Fitting an antibody to a Photorhabdus adhesin

How does an antibody grip a surface where opposite charges sit side by side, next to small residues that offer little to hold? That is the problem posed by this site on an adhesin from Photorhabdus heterorhabditis. All structures and outcomes here come from computation, not experiment.

The target, possibly one domain of the protein: MQQQGKDTLSLTTRRLDNQRGTLAGNGNLNLKATTVDNRHGHIVAADKGSLTLAAKDTLDNQSGRLEAGNALQLRASQLNNSQGSIVAAGDSATLTVGKAIQNAHGHLEAKTRGIK

The starting antibody Fv: VH: DVQLQESGPSLVKPSQTLSLTCSVTGDSSTRLGYSWIRKFPGNRLEYMGYVHYSGTTIYNPSLKSRISITRDTSKNQYYLDLNSVTTEDTATYYCANSRLDYWGQGTLVTVSA VL: DIVLTQSPATLSVTPGNSVSLSCRASQSILISLHWYQQKSHESPRLLIKFAAFLRSGIPSRFSGSGSGTDFTLSINSVETEDFGMYFCQQDLGYPWTFGGGTKLEIK

Co-folded model of the target and the binder:
Amino acid sequence: MQQQGKDTLSLTTRRLDNQRGTLAGNGNLNLKATTVDNRHGHIVAADKGSLTLAAKDTLDNQSGRLEAGNALQLRASQLNNSQGSIVAAGDSATLTVGKAIQNAHGHLEAKTRGIK
Amino acid sequence: DVQLQESGPSLVKPSQTLSLTCSVTGDSSTRLGYSWIRKFPGNRLEYMGYVHYSGTTIYNPSLKSRISITRDTSKNQYYLDLNSVTTEDTATYYCANSRLDYWGQGTLVTVSA
Amino acid sequence: DIVLTQSPATLSVTPGNSVSLSCRASQSILISLHWYQQKSHESPRLLIKFAAFLRSGIPSRFSGSGSGTDFTLSINSVETEDFGMYFCQQDLGYPWTFGGGTKLEIK
């Protein structure tokens, strides 16, 4: 799914399954789910957009790509970024993870980083 | 905004090591990576590799063990060393941020006897 | 390595006319295709990220489309400042690679 406009795209669902898929836009992306499966997928707020992604339980970004042109906020109980990429190109990346982070060979890049 | 500037010699003799510096200003981040790219005569671009702020590197396999990319985070400088150069290494060398959004102005390096 | 093939190698156009530039990948790169402009004696300038997303500050006459293996950069009503080299670049597979370029020149 691709969105060209600058408007915020908001999605709330129980399970967000973006395996090998694409979820992208030029505006802000605000995504909420119980579980997020982004293995080998792309979730991108391009240009100057910000990405907010909240998973009540698991966020699986193994070999996936989460990118925001501005700021990136992730919330989850468990985060797996092994071999994955999380990039906030213009501002901060804030990761709030309640139980566990796996990050083997993972990439995290931002101007300012916060992991809680 | 990030400003990048390449510096180093413009002429290097065959078999020597080509050494360049990328000076980064205007960057307040502590977790950035920076890349090196070169443009050959004839307009062919080649991604050479990058170094992460942590010191982790990834290199283009075509450059094998000839390439070394390092950094000095206290000076916010990033370095390219290319060993055993030949005339085929003549190119304009650019540094850029990790995702190639911002590029330096480039520096032409000629390898000649 | 993922090979990006750009065509045509040279494209001559009268200012005011529209053009399309092609980039074809040797395997699927989803939307991980980016477009750069390089004028003489300048560094590359990012125009479009992720196949279709125009960078802030780039004129709206530039647009991109495609996914998978076939990608297009379009310039609607070319202006004299648009002449120069255009490169596509992929960052899905390592090593990252560039296309061979398309030269846009005045007709």
């Amino acid at each position: 799914m691709q969105q060209q406009g600058k408007d915020t795209l908001s999605l709330t669902t129980r399970r967000l399954d973006n395996q090998r898929g694409t979820l992208a836009g030029n505006g802000n992306l605000n995504l909420k789910a119980t579980t997020v499966d982004n293995r080998h997928g792309h979730i991108v707020a391009a240009d100057k957009g910000s990405l907010t992604l909240a998973a009540k339980d698991t966020l699986d970004n193994q070999s996936g790509r989460l990118e925001a042109g501005n700021a990136l906020q992730l919330r989850a109980s468990q985060l797996n970024n092994s071999q994955g990429s999380i990039v906030a190109a213009g501002d901060s990346a804030t990761l709030t993870v309640g139980k566990a982070i796996q990050n083997a060979h993972g990439h995290l890049e931002a101007k300012t980083r916060g992991i809680k | 905004d990030v400003q990048l500037q390449e510096s180093g010699p413009s002429l290097v003799k065959p078999s020597q090591t080509l050494s360049l510096t990328c000076s980064v200003t205007g960057d307040s981040s502590t977790r950035l990576g920076y890349s090196w790219i070169r443009k050959f005569p004839g307009n062919r671009l080649e991604y050479m590799g990058y170094v992460h702020y942590s010191g982790t590197t990834i290199y283009n396999p075509s450059l094998k063990s000839r390439i070394s990319i390092t950094r000095d985070t206290s000076k916010n400088q990033y370095y390219l060393d290319l060993n055993s150069v030949t005339t085929e290494d003549t190119a304009t060398y650019y540094c850029a941020n990790s995702r190639l959004d911002y590029w330096g102005q480039g520096t032409l390096v000629t390898v000649s006897a | 390595d993922i090979v990006l093939t750009q065509s045509p190698a040279t494209l001559s156009v009268t200012p005011g006319n529209s053009v399309s530039l092609s980039c074809r990948a040797s395997q699927s790169i989803l939307i991980s295709l980016h477009w750069y402009q390089q004028k003489s004696h300048e560094s590359p300038r990012l125009l479009i990220k992720f196949a279709a997303f125009l960078r802030s500050g780039i004129p709206s006459r530039f647009s991109g489309s495609g996914s998978g293996t076939d990608f297009t950069l379009s310039i609607n009503s070319v202006e004299t400042e648009d002449f120069g080299m255009y490169f596509c670049q992929q960052d899905l597979g390592y090593p990252w690679t560039f296309g061979g370029g398309t030269k846009l020149e005045i007709k």

Numbering runs sequentially along each chain. Antibody residues are marked heavy or light, and unmarked residues belong to the target. The heavy chain faces the charged stretch around E109, K111 and R113. The light chain covers H42, the R65 and E67 pair, and a patch around A24 and G25.

The first variant combines heavy L32D and heavy D101E. The CDR-H1 leucine packs against E109, while the aspartate has no steady contact. Given these mutations, the variant is expected to fall far short of the starting design. No reliable pose emerges, perhaps because an acid now faces the acidic E109.

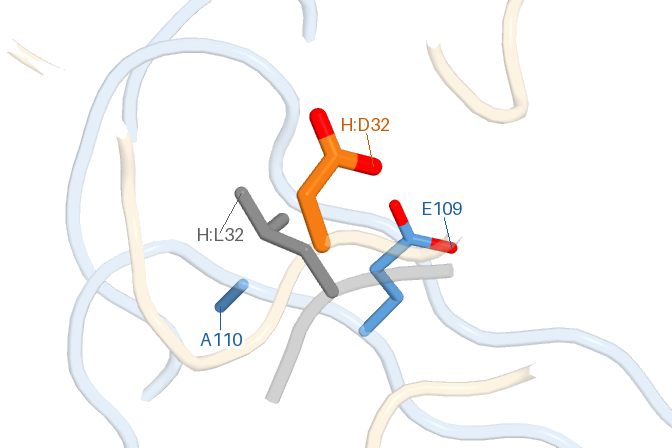
Heavy L32D near E109 and A110, overlaid on the earlier pose, with the old side chain gray, the new one orange and target residues blue. Throughout, dashed lines are the polar contacts of just the one model drawn; only those that persist from model to model count as bonds in the text.

Next come heavy G33Q, at a glycine that grazes E109, and light D91R, at an aspartate that forms a salt bridge with R65. The antibody is predicted to bind much more loosely. The model cannot place it confidently, and turning a salt bridge into two facing arginines is a plausible cause.

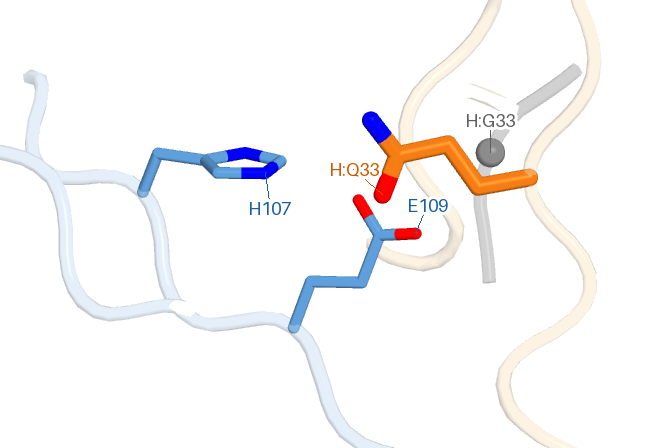
Heavy G33Q near H107 and E109, overlaid on the earlier pose.

Light I29L changes a residue with no steady contact, and light A52V one whose backbone hydrogen-bonds to Q4. Judged against the start, the predicted hold is firmer, making this the best design so far. The leucine brushes H42, the valine only skims Q2 and Q4, and heavy R99 gains a salt bridge with E67. The benefit may be indirect, through a small resettling of the loops.

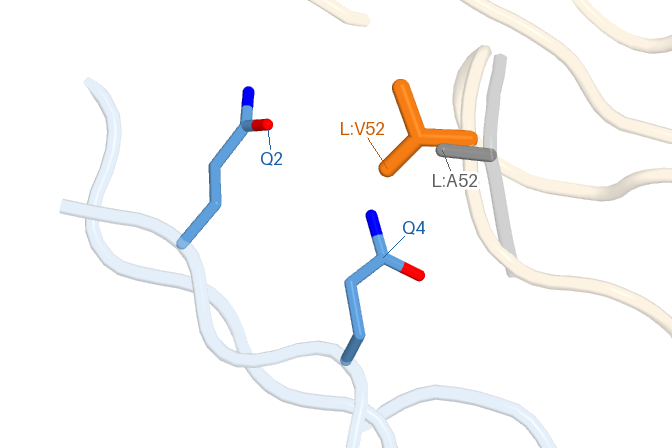
Light A52V beside Q2 and Q4.

On that background, heavy G33E and light L92Q replace residues that graze E109 and H42, respectively. They make predicted binding stronger, and both stay. Light Q92 hydrogen-bonds to H42, which a leucine side chain cannot do. Heavy E33 packs against E109 despite their like charges, heavy R31 and Y53 gain contacts, and the E67 bridge drops out. Better packing and the new hydrogen bonds may outweigh those costs.

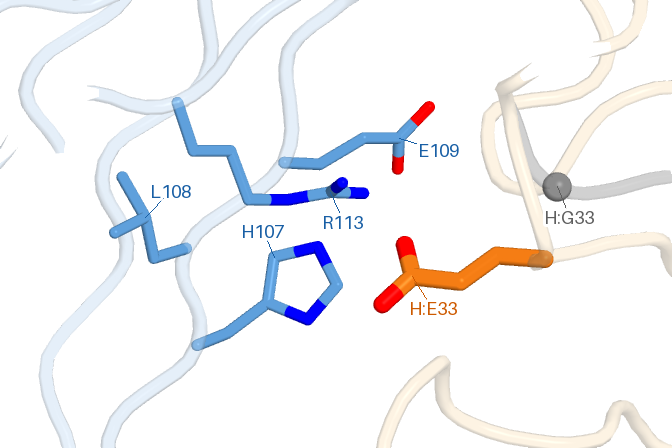
Heavy G33E among H107, L108, E109 and R113.

Heavy H52N alters a histidine in slight contact with G106 and H107, and heavy D101S an aspartate with no regular partner. This variant is expected to surpass the best design so far, and it carries forward. Neither new residue steadily touches the target, but heavy R31 now packs on A89 and heavy R99 on V87, so the effect is probably indirect.

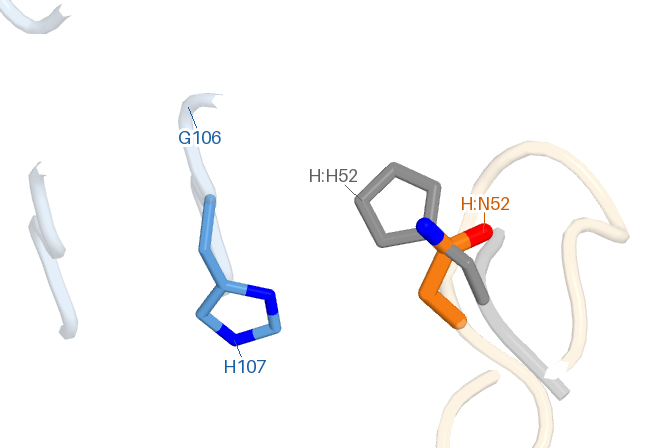
Heavy H52N near G106 and H107.

Light L30I and light F53L come next. The leucine rests on R20, G41 and H42, and the phenylalanine spreads over Q4, A24, G25, N26 and A46. After these mutations, the antibody is predicted to bind far more loosely. Light I30 loses G41, and light L53 loses Q4 and A24. A flat ring probably covers these small residues better than a branched chain does.

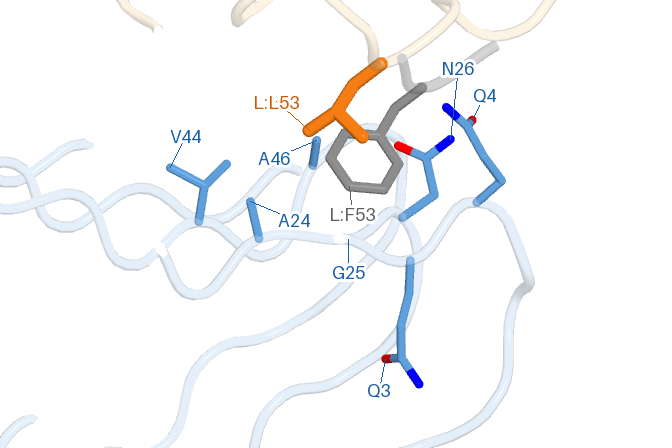
Light F53L with Q3, Q4, A24, G25, N26, V44 and A46.

Light S32A removes a hydroxyl that hydrogen-bonds to H42 and R65, while light V52A restores the original alanine where the backbone now bonds to Q4. The modelled hold is firmer, and this becomes the best design so far. Both alanines make only glancing contact, but the backbone of light L54 gains a hydrogen bond to N26. Smaller side chains may let the light chain settle better.

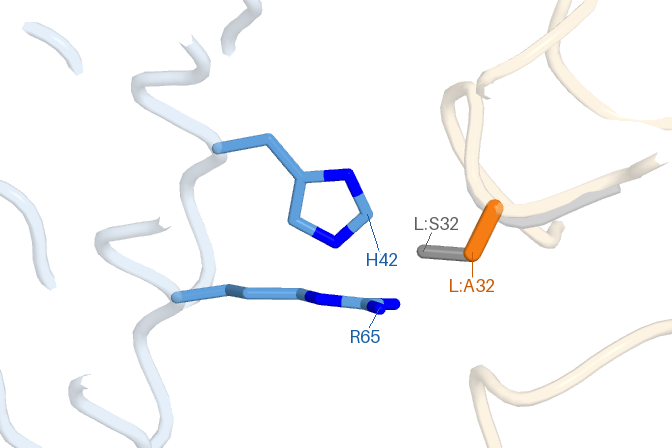
Light S32A beside H42 and R65.

Heavy T30S accompanies heavy R31F. The threonine grazes K111, and the arginine bonds to the A89 backbone and packs on A89 and K111. The pair leaves predicted binding about the same and is not kept. The serine has no steady contact, while the ring lies against A110 and K111, perhaps making up for the lost bond.

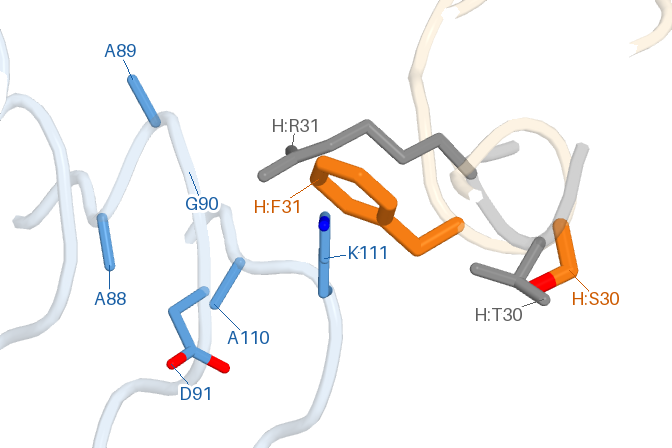
Heavy R31F and T30S with A88, A89, G90, D91, A110 and K111.

Heavy R31Y changes that same arginine, alongside heavy R99H in CDR-H3. In the best design so far, heavy R99 sits near R65 and again bridges to E67. The variant is expected to fall well short. The pose shifts, with the tyrosine on T112 and R113, and the histidine bonding to S85 and packing on V87 and H107. A shorter, mostly neutral histidine is probably a poor partner for E67.

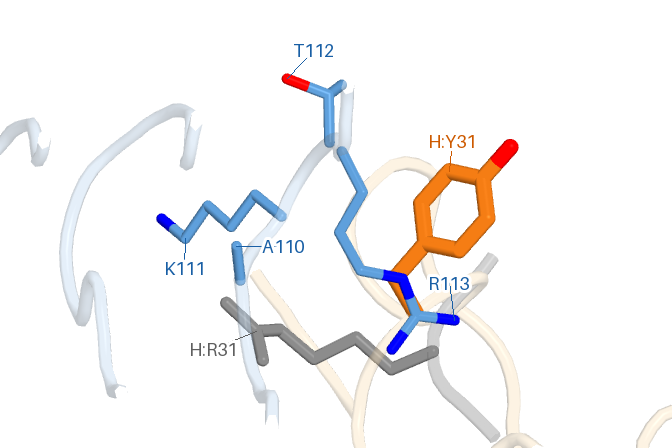
Heavy R31Y with A110, K111, T112 and R113, the old binder overlaid on the new pose.

In CDR-L1, light I31Y replaces an isoleucine packed on T22 and H42, and light A32Q an alanine that skims H42 and R65. The antibody is predicted to bind much more loosely. No dependable pose is found, possibly because two larger neighbors overcrowd this spot.

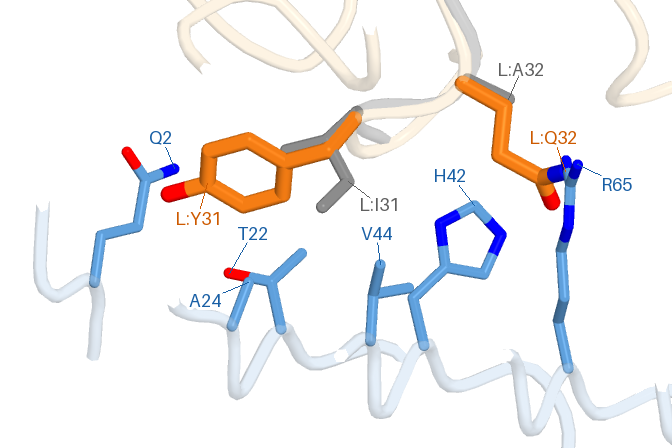
Light I31Y and A32Q with Q2, T22, A24, H42, V44 and R65, overlaid on the earlier pose.

Light A52H and light F53Y enlarge the alanine near Q2 and Q4 and the ring that covers Q2, Q4, A24 to N26 and A46. The predicted hold is far looser. The histidine adds no real contact, the tyrosine loses Q2 and Q4, and the E67 bridge disappears. Extra bulk or polarity may unseat the loop, so an aromatic ring alone seems no guarantee.

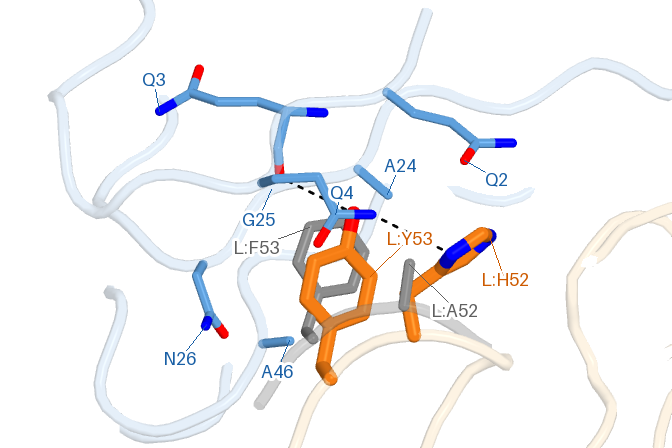
Light F53Y and A52H with Q2, Q3, Q4, A24, G25, N26 and A46.

Heavy R31T shortens the arginine on A89 and K111, and light I31L reshapes the isoleucine on T22 and H42. Together they make computed binding much weaker. The threonine scarcely reaches A110 and K111, the leucine keeps T22 but loses H42, and light L30 slips off G41. Lost packing on both chains is the likely cost.

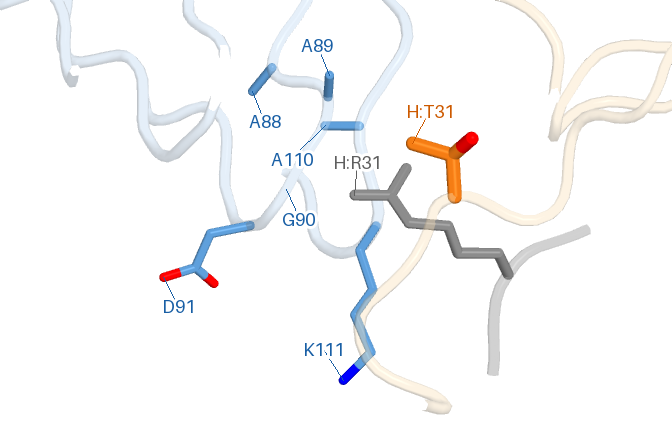
Heavy R31T with A88, A89, G90, D91, A110 and K111.

Heavy Y53F trims a tyrosine that packs on R113, and heavy R99Q neutralizes the partner of E67. This variant is expected to trail the best design so far by a wide margin. The phenylalanine adds packing on N103 and L108, and the glutamine moves to V87 and E109. These contacts apparently cannot repay the lost salt bridge and the lost hydrogen bonds to A89 and N26.

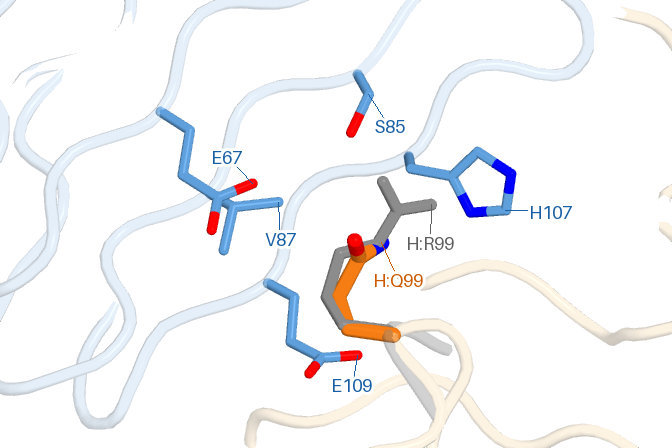
Heavy R99Q with E67, S85, V87, H107 and E109, the old binder overlaid on the new pose.

Heavy E33V is paired with light L54D. The glutamate packs on E109 and by now forms a salt bridge with R113, while the leucine's backbone bonds to N26. The antibody is predicted to bind more loosely. The valine packs on E109 and bonds to it through its backbone, but cannot pair with R113. The aspartate loses the N26 bond and lies near the acidic D47. Either change could be responsible.

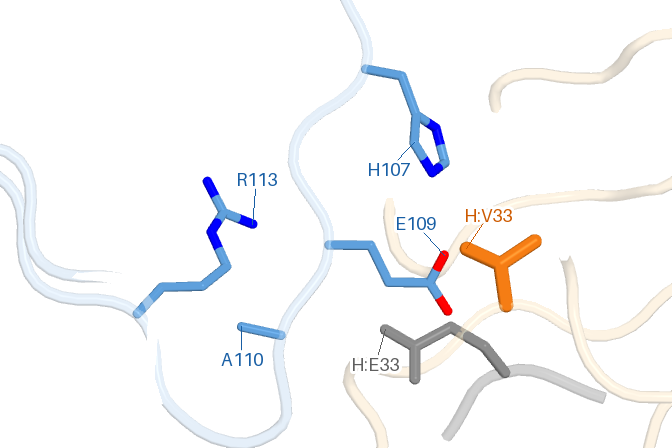
Heavy E33V with H107, E109, A110 and R113.

Heavy Y53R and heavy R99Y swap residue types between the tyrosine on R113 and the arginine at E67. The modelled hold is much looser. The new arginine packs against the like-charged R113, and the new tyrosine turns to A89 and E109. Trading an attraction for a repulsion probably accounts for it.

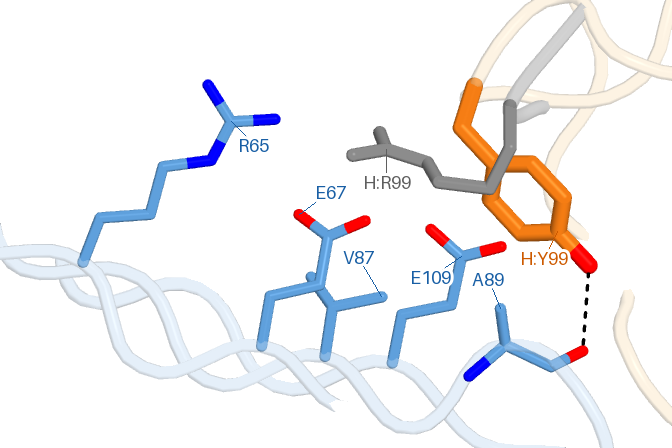
Heavy R99Y with R65, E67, V87, A89 and E109.

Heavy D27G and light R55A remove charged side chains that only brush K111 and D47, respectively. They make predicted binding far weaker. The glycine has no steady contact and the alanine still skims D47, but the E67 bridge and the backbone bonds from light L54 and S56 vanish. The original residues may support loop shape or attract opposite charges from a distance.

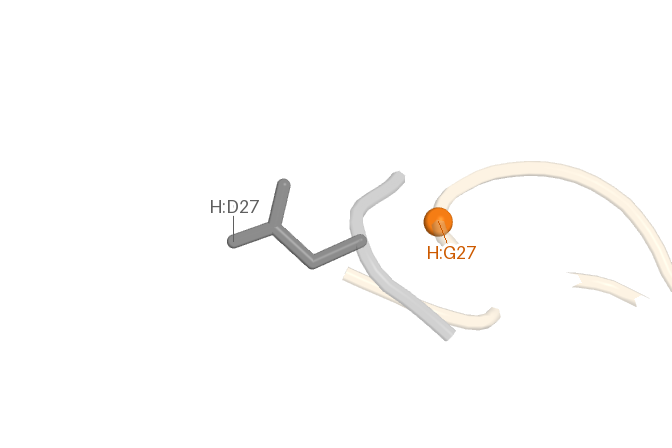
Heavy D27G, with no target residue close enough to draw.

Heavy R31E reverses the charge of the arginine on A89 and K111, and light S56A changes a serine that bonds to D47 through both side chain and backbone. The variant is expected to roughly equal the best design so far, which stays in place. The glutamate forms a salt bridge with R113, while the alanine keeps its backbone bond and packs on K48. Gains and losses seem to cancel.

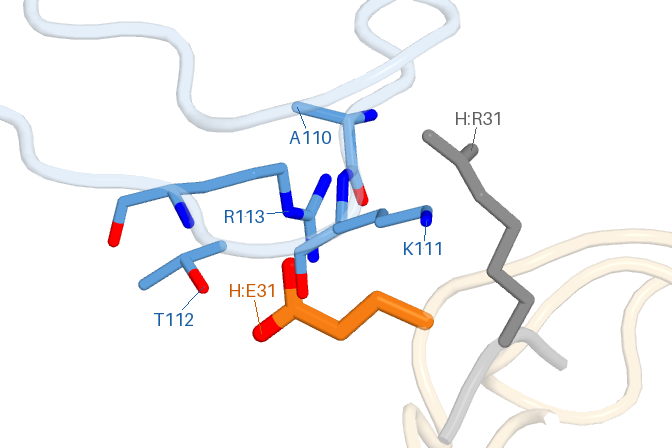
Heavy R31E with A110, K111, T112 and R113, the old binder overlaid on the new pose.

Light L30Y replaces the leucine on R20, G41 and H42, and light R55K the arginine grazing D47. After these mutations, the antibody is expected to bind more loosely. The tyrosine misses G41, as isoleucine did, and the lysine still only brushes D47. Light K49 takes over E67 from heavy R99, and the N26 bond goes. Leucine's shape may simply fit here best.

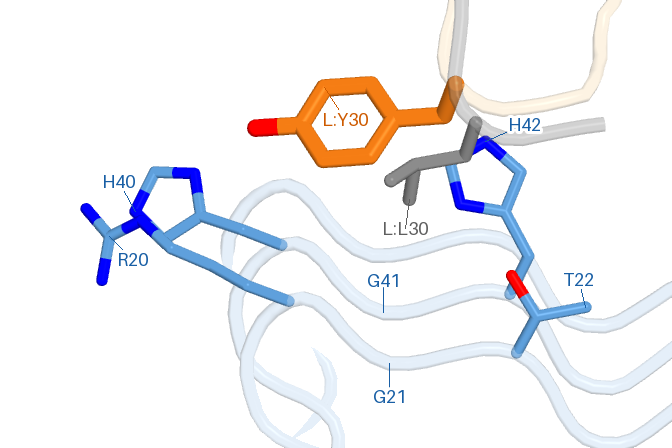
Light L30Y with R20, G21, T22, H40, G41 and H42.

The best design overall is the one that introduced light S32A. It also carries light I29L and L92Q and heavy G33E, H52N and D101S. Its interface is modelled with confidence, and it is predicted to bind far better than the start.

Its sequence: VH: DVQLQESGPSLVKPSQTLSLTCSVTGDSSTRLEYSWIRKFPGNRLEYMGYVNYSGTTIYNPSLKSRISITRDTSKNQYYLDLNSVTTEDTATYYCANSRLSYWGQGTLVTVSA VL: DIVLTQSPATLSVTPGNSVSLSCRASQSLLIALHWYQQKSHESPRLLIKFAAFLRSGIPSRFSGSGSGTDFTLSINSVETEDFGMYFCQQDQGYPWTFGGGTKLEIK

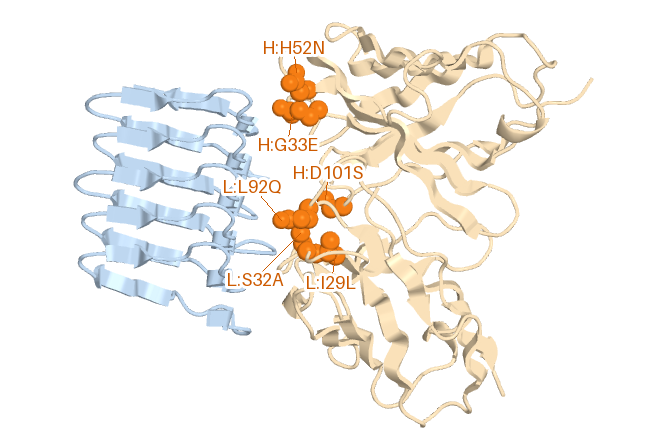
The final complex, with the target pale blue, the binder pale orange and side chains that differ from the start as orange spheres.

So what does this target want? Mutations came in pairs, so single positions are read by inference. The predictions favor matched charges: light D91 for R65, heavy R99 for E67 and heavy E33 for R113, with heavy Y53 packing alongside and heavy S98 bonding to E109. They favor phenylalanine at light 53 over the patch around G25, with light F50 covering V44. Around H42, they favor light L30 and I31 for packing, light Q92 for a hydrogen bond and a small residue at light 32.

Heavy 31 and light 56 appear more flexible, since some replacements leave predicted binding about level. The predictions argue against an acid at heavy 32, a positive charge at light 91 or heavy 53, replacing heavy R99, crowding light 31 and 32, and stripping heavy D27 and light R55 just because they make so little contact.